Biochemist: The target is an archaeal ArnR1-like winged helix-turn-helix domain-containing protein, possibly just one domain of it: MKLSKPQSLVLFLLGLFYSEYEKRFAGKPFKPFLNKVDFISFVRSAGLINKGVRALYKNLEFLEKNKLISYKGKSLYFTPKGRKHFNSVYRTVSPFIDVSLEFKTKNILRFLKPVQAKFEK

The starting design is a 69-residue minibinder: MTRKEKLKAKYLKKFGNILDQAADLIFNEPNGPDFVERLQALIDEFIETLGSYIADFFQLEIELEEEAQ

Where do they meet?

Structural biologist: The binder's second helix lies along a mostly helical, hydrophobic surface that includes target F12, V89, V93, F96 and F103, bordered by the target's N-terminus, K5 and H85. The first helix sits by target F96 and F103. All structures and binding effects here are computed, and none has been tested experimentally.

Biochemist: What does the first step, V36->E in the binder's second helix, do?

Structural biologist: Predicted binding is about the same, so the starting design stays. Valine has no consistent partner, while glutamate forms a salt bridge with target K106, and binder I43 gains contact with target K104 and K106. An exposed charge pair may gain little over being solvated.

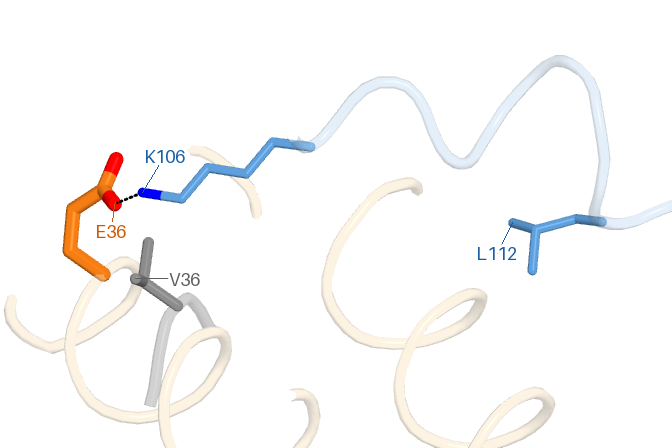
Binder V36->E near target K106 and L112, with the old side chain gray, the new one orange and target residues blue. Only one of the repeated predictions is pictured each time, with dashes for its possible hydrogen bonds; only those that persist from model to model count as bonds in the text.

Biochemist: And S52->D, further along that helix?

Structural biologist: Predicted affinity is higher, making this the best design so far. Serine's hydrogen bond to target K5 becomes a salt bridge, although binder I26 loses contact with target I108. A full negative charge probably suits the lysine better than a hydroxyl does.

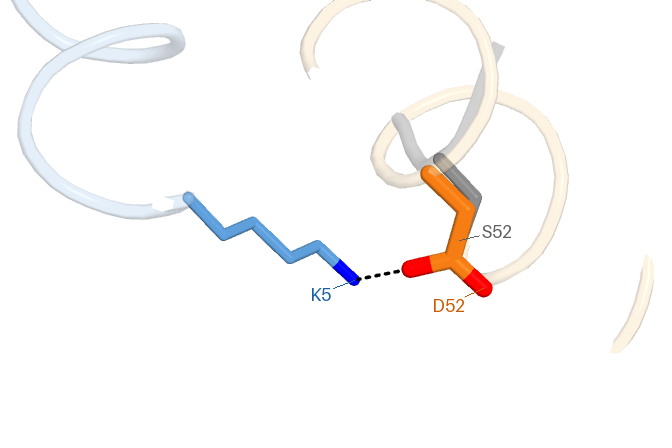
Binder S52->D beside target K5.

Biochemist: What about I54->F with F57->T, in the same helix?

Structural biologist: Predicted binding is far weaker, and both are dropped. Binder I54 rests against target L9, F12 and V93, and binder F57 against target V89 and T92. The variant cannot be placed reliably, so its contacts are unknown. A ring at 54 may be too bulky, but this step cannot separate the mutations.

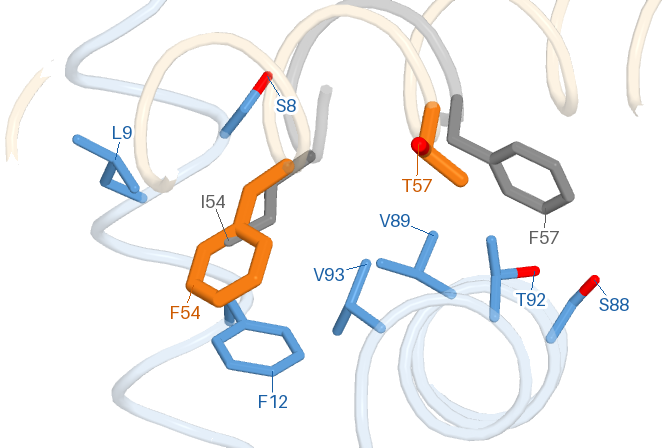
Binder I54->F and F57->T with target L9, F12, V89, T92 and V93.

Biochemist: How do F46->R and Q59->M fare together?

Structural biologist: They are predicted to diminish binding, so neither stays. Binder F46 lies against target F96, V99, S100 and F103; arginine instead bonds to the F96 backbone and pairs with target D98. Methionine touches target K2 and L3 but lacks glutamine's hydrogen bonds to the M1 and L3 backbone. Binder L19, I43 and L50 also lose contacts. Lost packing, lost hydrogen bonds or both could be responsible.

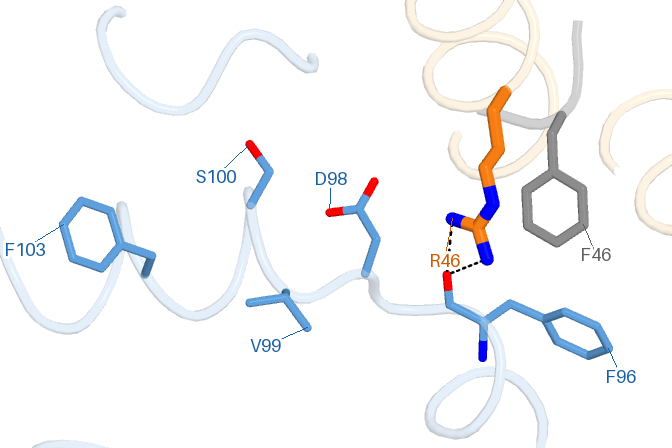
Binder F46->R among target F96, D98, V99, S100 and F103.

Biochemist: What happens with I54->Y and F58->M?

Structural biologist: Predicted affinity is much lower, and the pair is discarded. Binder F58 normally nestles among target S8, L11, F12, H85, F86 and V89, sharing F12 with binder I54. No dependable arrangement emerges for the variant. Crowding at 54 and removal of the ring at 58 are both plausible causes.

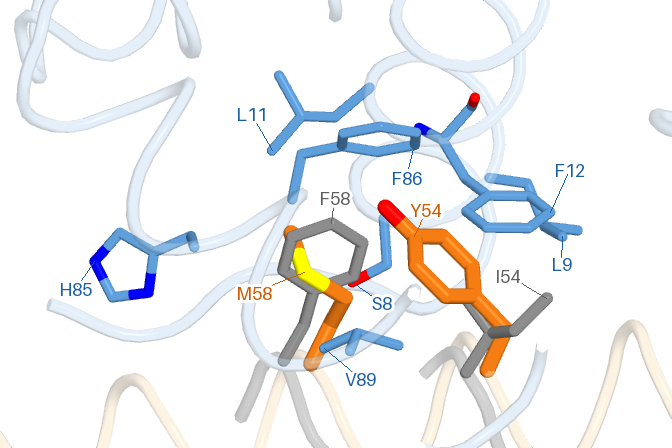
Binder I54->Y and F58->M with target L9, L11, F12, H85, F86 and V89.

Biochemist: And L19->F, in the binder's first helix?

Structural biologist: Predicted binding hardly changes, so leucine stays. Leucine touches target F103, whereas phenylalanine touches target V99, apparently an even exchange of hydrophobic contacts.

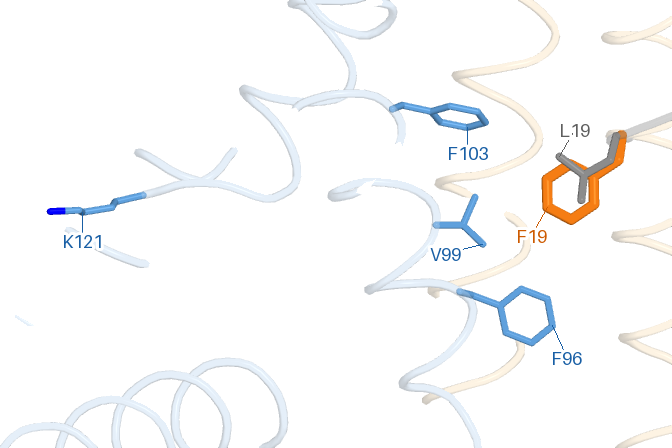
Binder L19->F near target F96, V99 and F103.

Biochemist: What about K8->F and L50->V, one in each helix?

Structural biologist: Predicted affinity is similar, and neither is kept. Binder position 8 switches from target T92 to F96, while valine keeps leucine's contacts with target F96 and I97. Changes elsewhere may cancel out: binder I47 gains target S100, for instance, while binder F46 loses target F96 and S100.

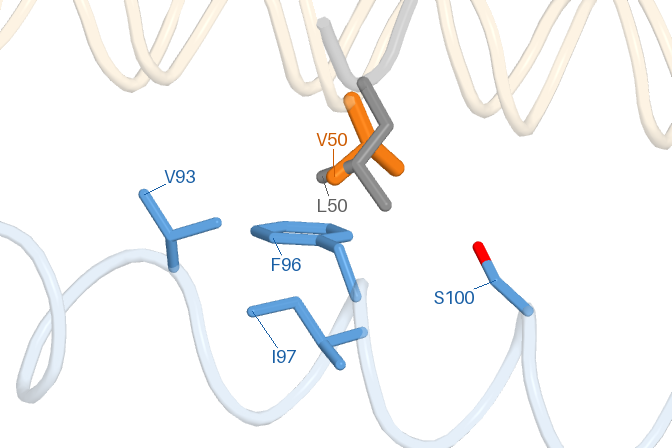
Binder L50->V beside target V93, F96, I97 and S100.

Biochemist: What does F57->A do in the second helix?

Structural biologist: It is predicted to boost binding and joins D52 in the best design so far. Alanine keeps contact with target V89 but gives up T92. The binder's E48 backbone gains a hydrogen bond to target K5, while binder K8 leaves target T92 and binder E65 loses its salt bridge to target K84. A small side chain may let the helix settle better, though the contacts alone don't explain the gain.

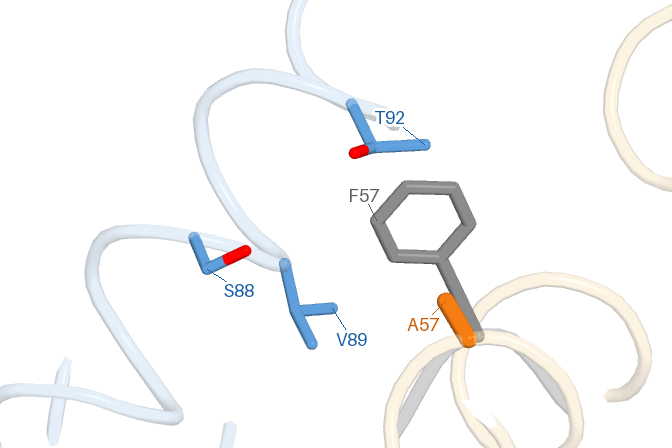
Binder F57->A facing target S88, V89 and T92.

Biochemist: And E65->D, near the binder's C-terminus?

Structural biologist: Predicted binding is essentially unchanged, so glutamate remains. Aspartate still lies against target H85 but trades the hydrogen bond to it for a salt bridge with target K84. Either acid seems to suit this polar edge.

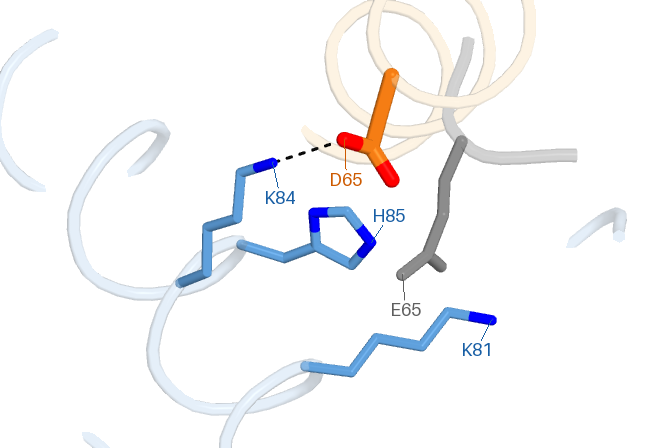
Binder E65->D near target K81, K84 and H85.

Biochemist: How about E61->L with E65->L?

Structural biologist: Predicted binding is much weaker, and both glutamates stay. Binder E61 hydrogen-bonds to target S88, and binder E65 to target H85. Leucines can do neither: L61 still meets that histidine, while L65 only grazes it. Hydrogen bonds from binder E48 to target K5 and binder Q59 to target M1 also vanish. This edge probably needs polar partners, though neither mutation is isolated.

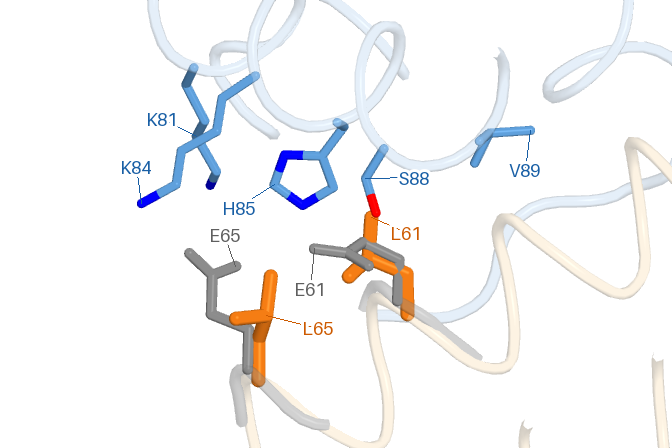
Binder E61->L and E65->L with target K84, H85 and S88.

Biochemist: What does F15->W do in the first helix?

Structural biologist: Predicted affinity is lower, so phenylalanine is retained. Both rings lie against target F96, and the contacts don't explain the difference. The larger indole may fit less comfortably.

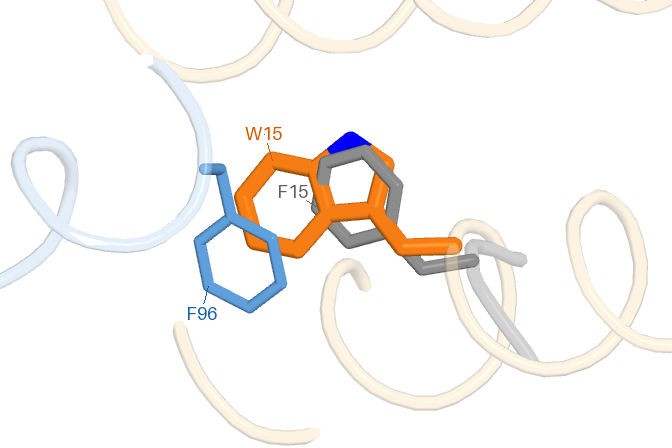
Binder F15->W beside target F96.

Biochemist: And Y53->F, in the second?

Structural biologist: Predicted affinity holds level, and tyrosine stays. Either ring covers target T92, V93 and F96, and binder K8 regains contact with that threonine. The hydroxyl appears dispensable.

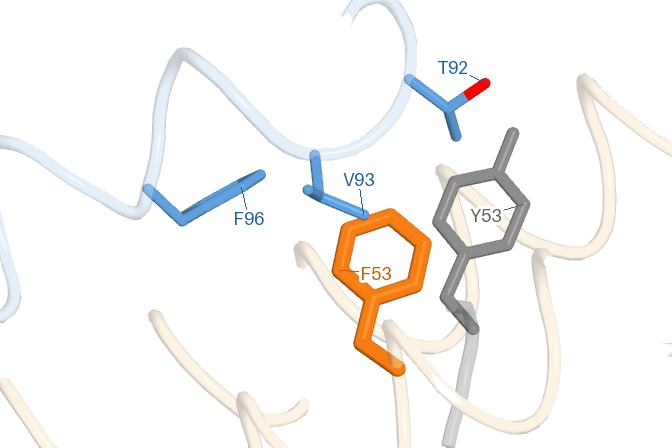
Binder Y53->F against target T92, V93 and F96.

Biochemist: What if Y53->F comes with Q59->E?

Structural biologist: Predicted binding is again about the same, so neither is adopted. The ring keeps its partners, but glutamate at 59 loses the hydrogen bonds to the target's M1 and L3 backbone and only brushes K2. Binder E61 gains a hydrogen bond to target H85, and binder K8 touches target T92, which may compensate.

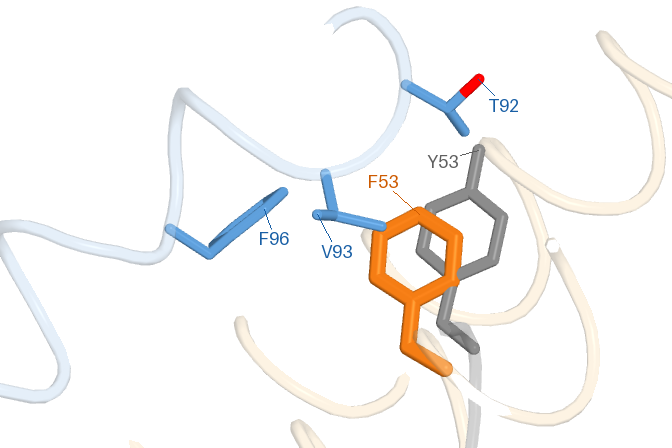
Binder Y53->F with target T92, V93 and F96.

Biochemist: How do D52->Q and F58->Y fare?

Structural biologist: The pair is predicted to diminish binding and is dropped. Glutamine loses the salt bridge and scarcely reaches target K5, which also loses its bond to the binder's E48 backbone. Tyrosine keeps phenylalanine's partners but brings a hydroxyl into a largely nonpolar pocket. Either the missing charge or that hydroxyl could be costly.

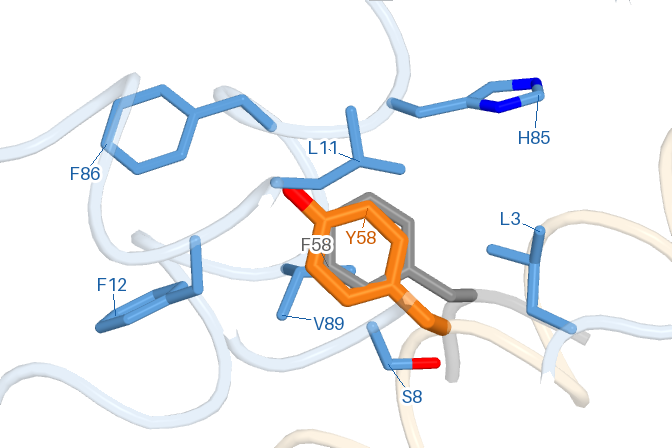
Binder F58->Y among target L3, S8, L11, F12, H85, F86 and V89.

Biochemist: And G51->Y, midway along the second helix?

Structural biologist: Predicted affinity is little changed, so glycine stays. Glycine only skims target K5 and L9, whereas tyrosine lies against target L9 and L48. The binder's E48 backbone loses its hydrogen bond to target K5, perhaps offsetting the added packing.

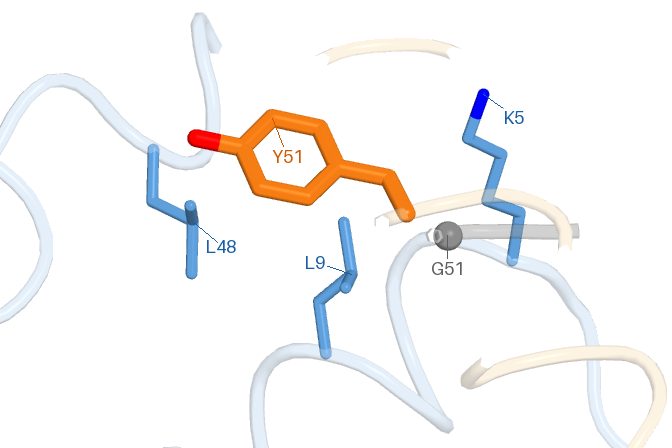
Binder G51->Y near target K5, L9 and L48.

Biochemist: What about V36->E together with E63->D?

Structural biologist: Predicted binding is stronger, and both enter the best design so far. Neither position has a lasting target contact before or after, so contacts don't explain this. V36->E alone made no clear difference earlier, but that was in another background, so E63->D cannot simply take the credit.

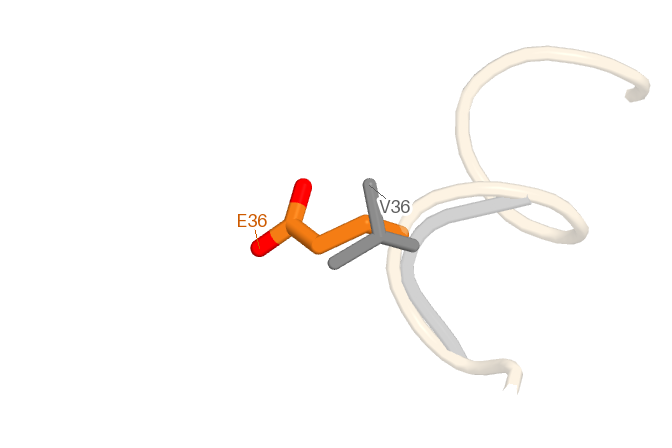
Binder V36->E, with the old binder laid onto the new pose and no target residue close enough to draw.

Biochemist: What do I47->V and Y53->W do in the second helix?

Structural biologist: Predicted binding stays about the same, and neither is kept. Isoleucine rests against target K104, whereas the shorter valine loses that contact and only grazes target L48 and S100. Tryptophan covers target T92, V93 and F96 just as tyrosine does, which suggests that this patch has room for a larger ring.

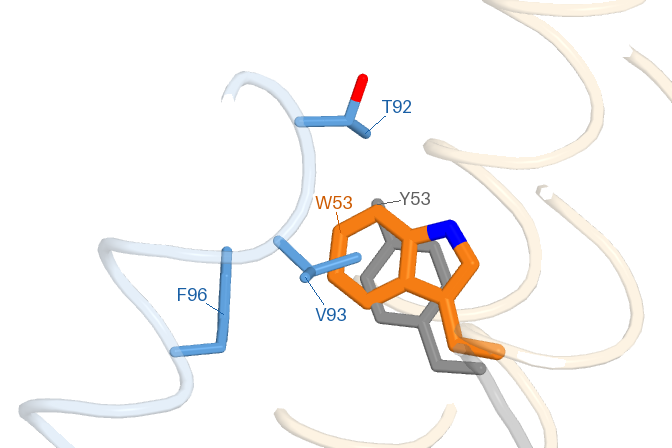
Binder Y53->W against target T92, V93 and F96.

Biochemist: And L12->D with A22->L, in the first helix?

Structural biologist: Predicted affinity is higher, and both are carried forward. Aspartate largely gives up leucine's contact with target F96, while binder F46 gains contact with that ring. Leucine at 22 meets target F103 as alanine did, and binder L19 loses its contact there. The larger side chain may cover F103 better, but the mutations' contributions are not separated.

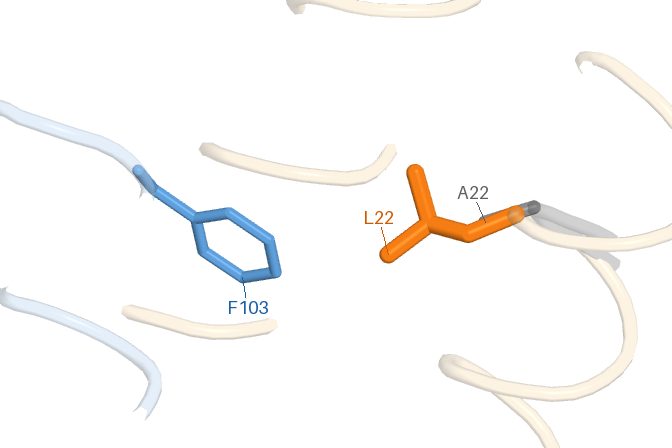
Binder A22->L beside target F103, with the old binder laid onto the new pose.

Biochemist: Which design comes out best overall?

Structural biologist: The one carrying L12->D, A22->L, V36->E, S52->D, F57->A and E63->D. Its interface is modeled with confidence, and its predicted binding is far stronger than the starting design's.

Its sequence is: MTRKEKLKAKYDKKFGNILDQLADLIFNEPNGPDFEERLQALIDEFIETLGDYIADAFQLEIDLEEEAQ

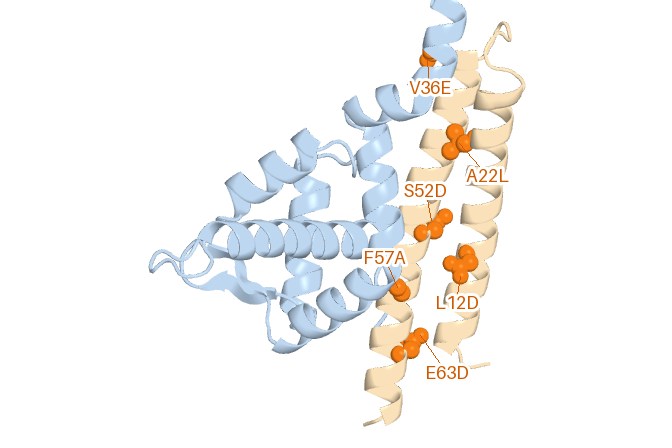
The whole final complex, with the target pale blue, the binder pale orange and side chains that differ from the start as orange spheres.

Biochemist: So what does this target want from a binder?

Structural biologist: The predictions favor a closely fitted hydrophobic helix face with polar edges. Binder F58 and I54 cover the region around target F12, while binder F46, L50 and Y53 follow the target helix from T92 to F103, supported by binder F15, L22 and I43. Position 53 accepts different aromatic rings, but phenylalanine is favored over tryptophan at 15, and alanine over phenylalanine at 57.

At the edges, they favor aspartate at binder 52 facing target K5, and acidic side chains at 61 and 65 near target S88 and H85. Binder Q59 bonds to the target's N-terminal backbone, though glutamate is tolerated alongside Y53->F.

On the evidence of paired mutations only, they argue against aromatics at 54, replacing F46 or F58, and leucines at both 61 and 65. An extra contact or a bigger side chain does not by itself bring higher predicted affinity.